# An antibody Fv against a Vibrio type VI secretion protein

The binder covers a mostly helical surface of its target, a type VI secretion protein from Vibrio. Aromatic and other nonpolar side chains lie beside a cluster of glutamates, with a short loop at one edge. All structures and outcomes here come from computation, not measurement.

Target sequence: MEIRRLVSSISMALCSLGVTANPLSTQSDEQLFKNFALSSCIATYYKDSDVAKDAITAMQGYREFSELPLESFFEVSELLGTDDMSKYKSKNGNVIELAYCVDFSNSDGVNKLYIKAKSEL

Starting Fv: VH: EVQLVQSGAEVKKPGSSVKVSCKASGYEFRHFGTSWVRQAPGQGLEWMGEIHLFYELAYYAQKFQGRVTITADESTSTAYMELSSLRSEDTAVYYCARRNAGERDFAYWGQGTLVTVSS VL: NFMLTQPHSVSESPGKTVTISCTRSSGSIGSGGVQWYQQRPGSAPTTVIYRNTDRPSGVPDRFSGSIDSSSNSASLTISGLKTEDEADYYCQSVDLYTAIKVFGGGTKLTVL

A model of the two together, with the target as the first chain:
């Protein structure tokens, strides 16, 4: 009984250290939010690819580690759904989805949504 | 232009179910939640629930949990609301609604579907 | 998980000002934002105020929204009342973390 109690105390301390070692827990809410926006864009425009499936999983992770409200993440997909990609064409007339998605994640629109979400904490 | 067009009026008996459809056009359907809101005669608006295809999420007001099922079909851009175990108190106009992008007001509404529950 | 309470009815004469209150039962009134809708008989609601104070394009500036933290309430104020303003008015907000939407009970505005 005494040995079990001592081991439990040591295990509790080690468990605490192990729990706090999660690498996603150190990212800022701003970075998590912008990475969510990027991943959402990739999931949208690379639909049915292996990278899109990975992007969906990444979205869930960025949201789960964030303290920002669920409503703020819904607002990102709505903004994405209203954007116009026509300005992101190469010389050959092909749309450059990756350039669009990088710019979307850093856009004034996404930044305004982040500021709004932060102000509501 | 954003449009939400609902199925026609229905008359149902107590204990049955009703399924109302809401066909969306003029926007990227999977990127917006579709809410369902009802209004009994002479009464106020009640939010019932919402589906968000992009997040594969449907969620409901506690009052309707267990009786309402909201689904959607991306290929037809159509949302559905099914209400089971109907009672006379479920007589209402049922609306679908989409909110303003990046805002929290319901900017777009269907025309409403009258569901009458009577013997 | 919160309620929004409105008076059942208000009335006022043309040209006057009316204020419709919306009191939140728990959590801060400004959390999630407050929207206001006008509904005429037989029609779907239309937005007159969103984000506490903002007017959509086409809504006259005689419609205004405000927040009062001390009473935990929002208000819709309509100045220069017109007979066409006679309608039902609803406030609405959202629980930010659950995304549950909440409507107030509605207020019938009569312009006498």

Binder residues are marked HC (heavy chain) or LC (light chain), and unmarked residues belong to the target. Numbering is sequential along each chain. Each variant is compared with the baseline, the best design so far.

## The glutamate cluster and its surroundings

Q: How would HC E50M/R104Y change the binder's engagement with the target?

A: Predicted engagement is about the same, so the start remains the baseline. HC Met50 rests against Phe74, which the glutamate only grazed. In CDR-H3, HC Arg104 forms salt bridges with Glu75 and Glu120 but sits near the positive Lys116. Tyrosine instead lies against Glu71 and hydrogen-bonds to Glu120. Lost attraction may be offset by new packing and less repulsion.

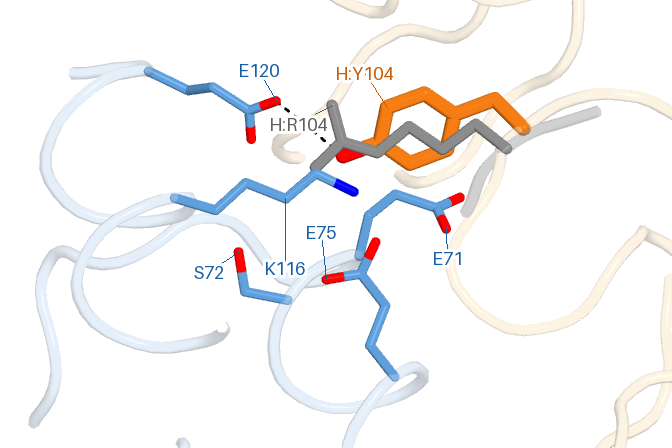
HC R104Y near target Glu71, Glu75, Lys116 and Glu120, with the old side chain gray, the new one orange and target residues blue. Only one of the repeated predictions is pictured each time, with dashes for its possible hydrogen bonds; some don't hold up in repeat predictions, and the text doesn't count them.

Q: How would you describe the impact of LC L96T on binding?

A: Negligible, the prediction suggests, and the change is dropped. This CDR-L3 residue loses touch with Glu120 but still meets Pro69 and Glu71. Its backbone hydrogen bonds to Leu70 and Glu71 survive, which may explain why a smaller side chain suffices.

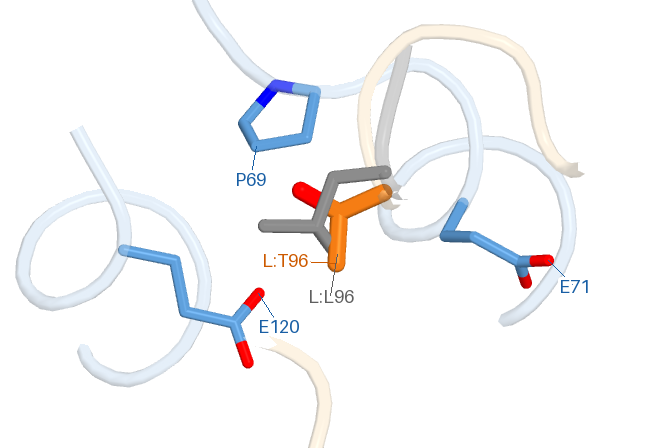
LC L96T beside target Pro69, Glu71 and Glu120.

## The rims at CDR-H1 and CDR-L3

Q: Rate HC E28S: helps, hurts, or neutral?

A: It helps predicted binding and joins the baseline. In CDR-H1, HC Glu28 lies against Gly81, which serine scarcely reaches, while elsewhere HC Phe54 gains contact with Ala43. These small shifts hardly explain the gain, though shedding a negative charge may suit an acidic surface.

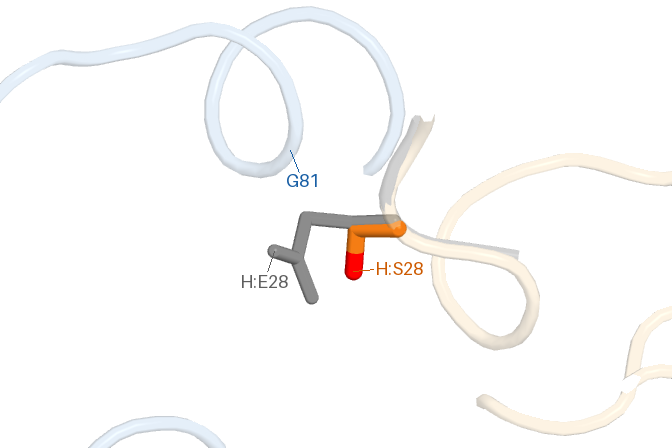
HC E28S beside target Gly81.

Q: With LC Y97F, would you call the result a stronger or weaker binder?

A: Neither; modelled binding is comparable, and tyrosine stays. Removing the hydroxyl costs a hydrogen bond to the Glu67 backbone, while the ring remains on Pro69 and also meets Leu121. That bond appears dispensable.

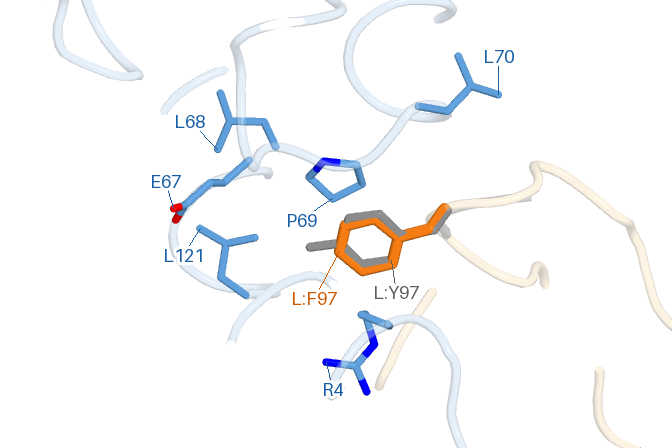
LC Y97F near target Glu67, Pro69 and Leu121.

Q: Briefly, what does LC L96T/Y97S do to binding?

A: It has essentially no predicted effect and is set aside. LC Thr96 again preserves the backbone bonds. LC Ser97 loses the Glu67 bond and only brushes Pro69 and Leu70. Meanwhile, Glu71 gains packing from HC Arg104 and loses it from LC Ala99. Bulk seems unnecessary at either changed position.

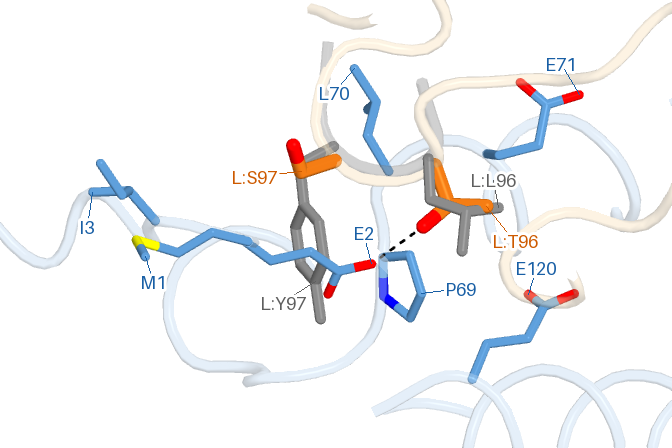
LC L96T/Y97S near target Pro69, Leu70, Glu71 and Glu120.

Q: What is your call on LC Y97D: keep, cut, or indifferent?

A: Indifferent; computed binding is flat, and the baseline stands. Aspartate gives up Glu67 and Pro69, making only glancing contact with Leu70. With aromatic, small polar and acidic residues faring alike, this side chain probably contributes little.

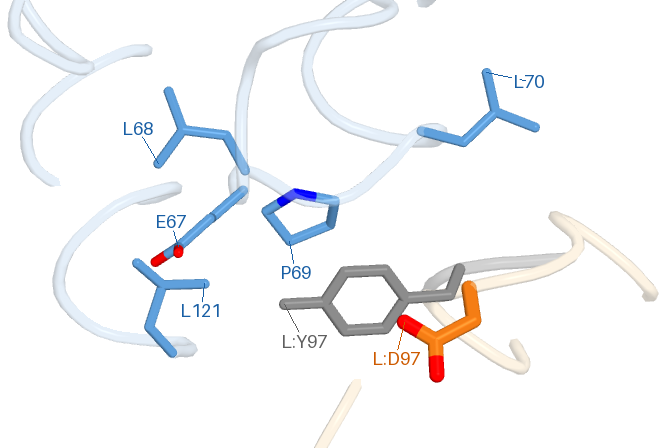
LC Y97D near target Glu67, Pro69 and Leu70.

## The helical face under CDR-H1 and CDR-H2

Q: How would HC L57M alter engagement with the target?

A: It leaves modelled engagement about level, so leucine stays. Either side chain leans on Phe74 from CDR-H2, as befits a swap between similarly sized nonpolar residues. A new hydrogen bond from HC Tyr55 to the Ser77 backbone brings no evident benefit.

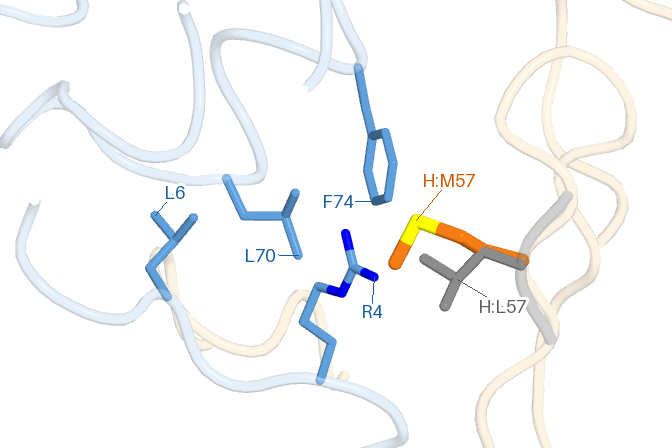
HC L57M near target Leu70 and Phe74.

Q: What impact would you expect from HC H31Q/R104Y?

A: Negative, by the prediction, so neither change is kept. HC His31 hydrogen-bonds to Thr44 and nestles against Thr44, Ser77 and Gly81. Glutamine retains only the Gly81 contact and its backbone bond to Ser77. HC Tyr104 trades the arginine's salt bridges for contact with Lys116. Since HC R104Y was tolerated alongside HC E50M, suspicion falls on losing the histidine, though that change is not isolated.

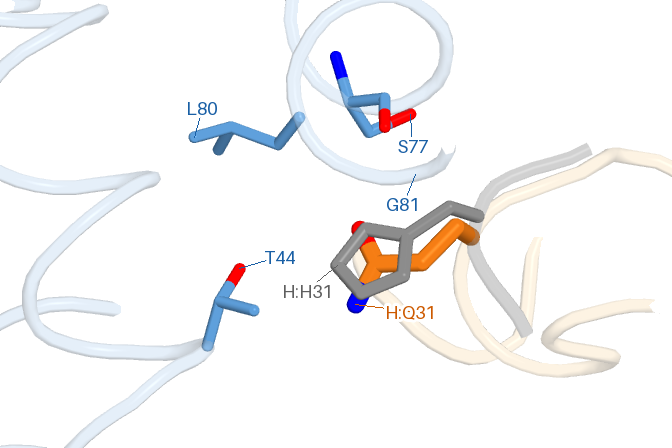
HC H31Q among target Thr44, Ser77, Leu80 and Gly81.

Q: Does HC F54M help, hurt, or come out neutral?

A: Neutral in the model, and the baseline holds. Methionine keeps the CDR-H2 ring's contacts with Ser40 and Met59 while losing Ala43 and Ser77. A flexible nonpolar chain apparently serves as well as a ring here.

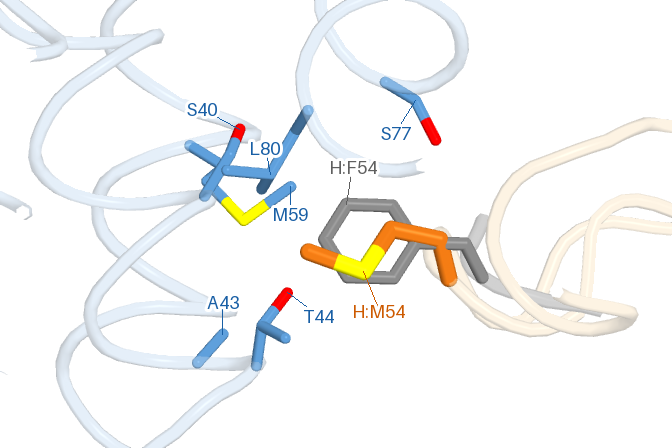
HC F54M among target Ser40, Ala43, Met59 and Ser77.

## Around target Leu70, Glu71 and Phe74

Q: Would LC T98D make a stronger or weaker binder?

A: Neither; expected binding is much as before, and threonine stays. Both residues merely skim Leu70 from CDR-L3, so there seems little to gain or lose.

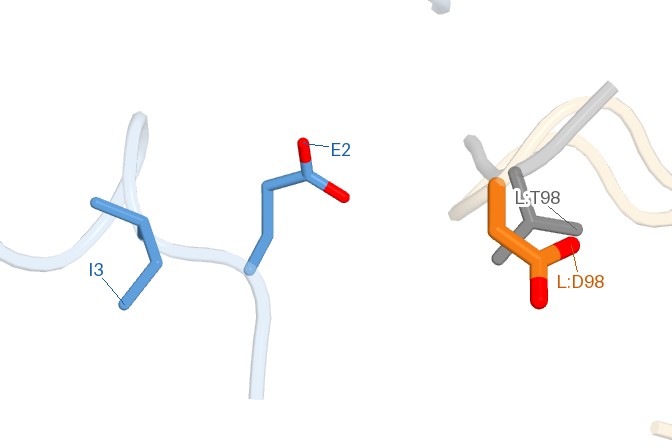
LC T98D with target Glu2 and Ile3.

Q: In brief, what does HC E50L mean for binding?

A: No real effect is predicted, and it is not carried forward. Neither side chain holds a lasting contact with the target. Nearby, Ser77 gains a hydrogen bond from HC His52 and loses that from HC Tyr55, plausibly an even trade.

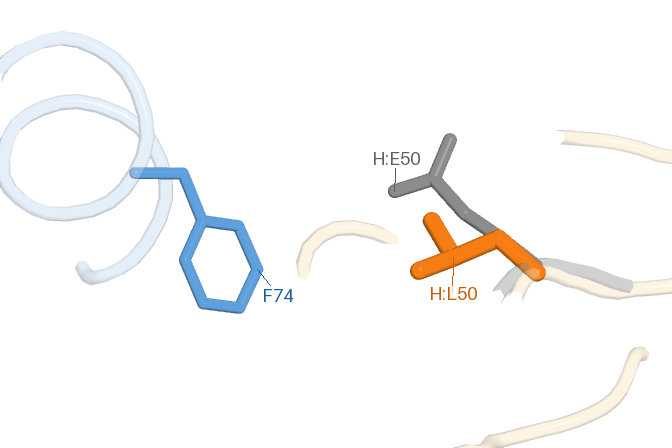
HC E50L near target Phe74.

Q: Give me a call on HC R99H: keep, cut, or indifferent?

A: Cut; predicted binding is far worse. HC Arg99 reaches from CDR-H3 to form salt bridges with Glu71 and Glu78. The variant cannot be placed reliably on the target, so its contacts are unknown. Histidine is shorter and mostly uncharged at neutral pH, and probably cannot hold these carboxylates.

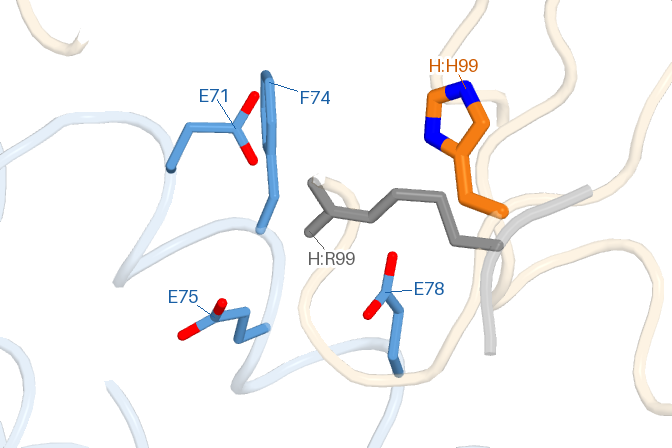
HC R99H, laid onto the baseline's pose, near target Glu71, Phe74, Glu75 and Glu78.

## Around target Thr44, Met59 and Ser77

Q: How would HC H31P/E56Q change engagement?

A: It weakens predicted engagement and is discarded. HC Pro31 keeps the Gly81 contact and the backbone bond to Ser77 but, like glutamine earlier, loses Thr44. HC Gly102 also loses its backbone bond to Glu78. HC position 56 has no consistent target contact before or after, so the histidine's loss is again the likelier cause, though unproven.

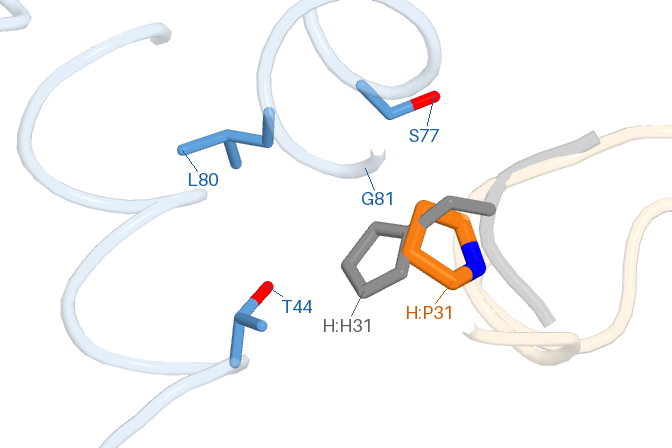
HC H31P among target Thr44, Ser77, Leu80 and Gly81.

Q: How would you describe the impact of HC Y55F?

A: Positive, the prediction suggests, and it enters the baseline. The CDR-H2 tyrosine hydrogen-bonds to Ser77 and the Phe73 backbone. Phenylalanine forfeits those bonds, stays against Phe36, Phe74 and Ser77, and exchanges Met59 for packing with Arg63 and Phe73. In this largely nonpolar spot, the hydroxyl's bonds may not repay the cost of removing it from water.

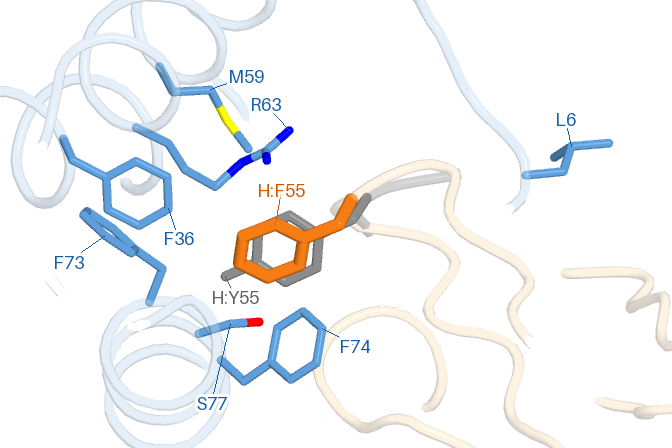
HC Y55F among target Phe36, Met59, Arg63, Phe73, Phe74 and Ser77.

Q: Rate HC F54L/R99K: helps, hurts, or neutral?

A: It helps computed binding, and both changes are carried forward. HC Leu54 keeps Met59 but lets go of Ser40 and Ser77. HC Lys99 preserves the salt bridges to Glu71 and Glu78, supporting the idea that this position needs charge and reach. Elsewhere, HC Glu56 now meets Ile56, while LC Tyr97 loses its Glu67 bond and LC Ala99 leaves Glu71. The contacts do not clearly explain the gain, and neither change can claim it alone.

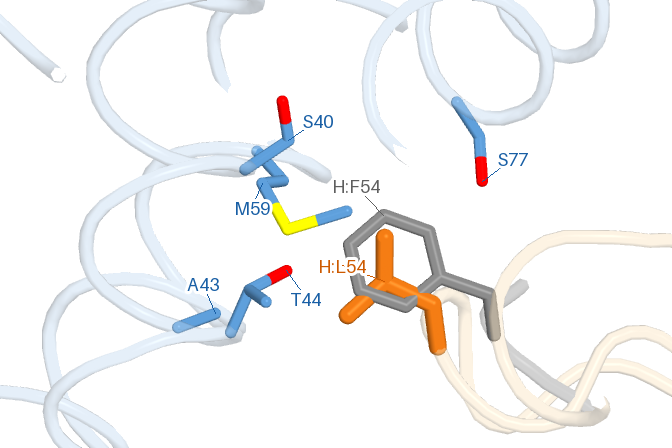
HC F54L among target Ser40, Ala43, Met59 and Ser77.

Q: If HC F55M were made, would the binder be stronger or weaker?

A: Neither; predicted binding is comparable, so phenylalanine stays. In this baseline the ring touches Phe36, Met59, Phe73, Phe74 and Ser77. Methionine retains only Phe36 and Phe74, suggesting that nonpolar contact with those rings is enough.

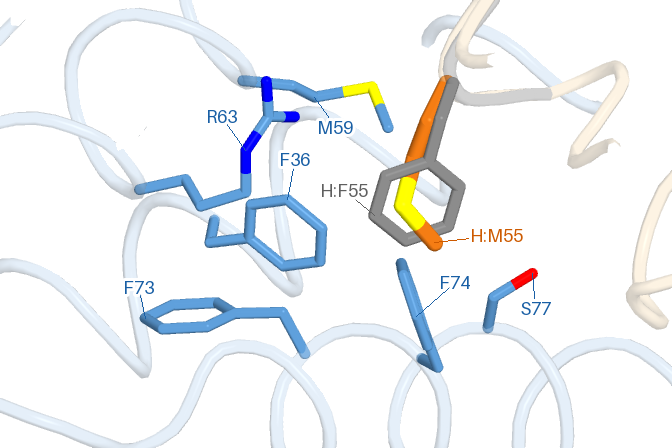
HC F55M among target Phe36, Met59, Phe73, Phe74 and Ser77.

## The whole interface

The best design carries HC E28S/F54L/Y55F/R99K with an unchanged light chain. It is predicted to bind far better than the start, and its interface is modelled with confidence.

Final Fv: VH: EVQLVQSGAEVKKPGSSVKVSCKASGYSFRHFGTSWVRQAPGQGLEWMGEIHLLFELAYYAQKFQGRVTITADESTSTAYMELSSLRSEDTAVYYCARKNAGERDFAYWGQGTLVTVSS VL: NFMLTQPHSVSESPGKTVTISCTRSSGSIGSGGVQWYQQRPGSAPTTVIYRNTDRPSGVPDRFSGSIDSSSNSASLTISGLKTEDEADYYCQSVDLYTAIKVFGGGTKLTVL

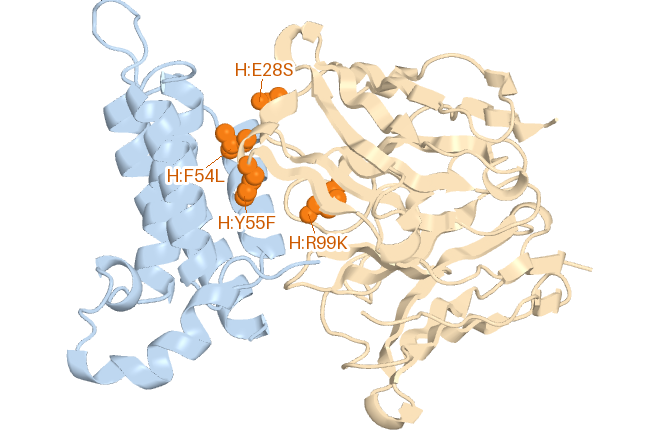
The final complex, with the target pale blue, the binder pale orange and side chains that differ from the start as orange spheres.

The predictions favor a long, positive side chain at HC 99, lysine or arginine, facing Glu71 and Glu78. On the nonpolar patch, they favor phenylalanine or methionine at HC 55 against Phe36 and Phe74, and a hydrophobic residue at HC 54 against Met59. In CDR-H1, they prefer serine to glutamate at HC 28 and appear to want histidine at HC 31, bonded to Thr44.

LC 96 to 98 tolerate the side chains tried, with LC 96 holding the target through its backbone. The salt bridges from LC Lys101 to Glu71 and HC Glu74 to Lys47 remain in the final model, though their worth is untested. Above all, the predictions argue against losing the charge at HC 99, and they also discourage a tyrosine hydroxyl at HC 55 and, less certainly, replacing HC His31.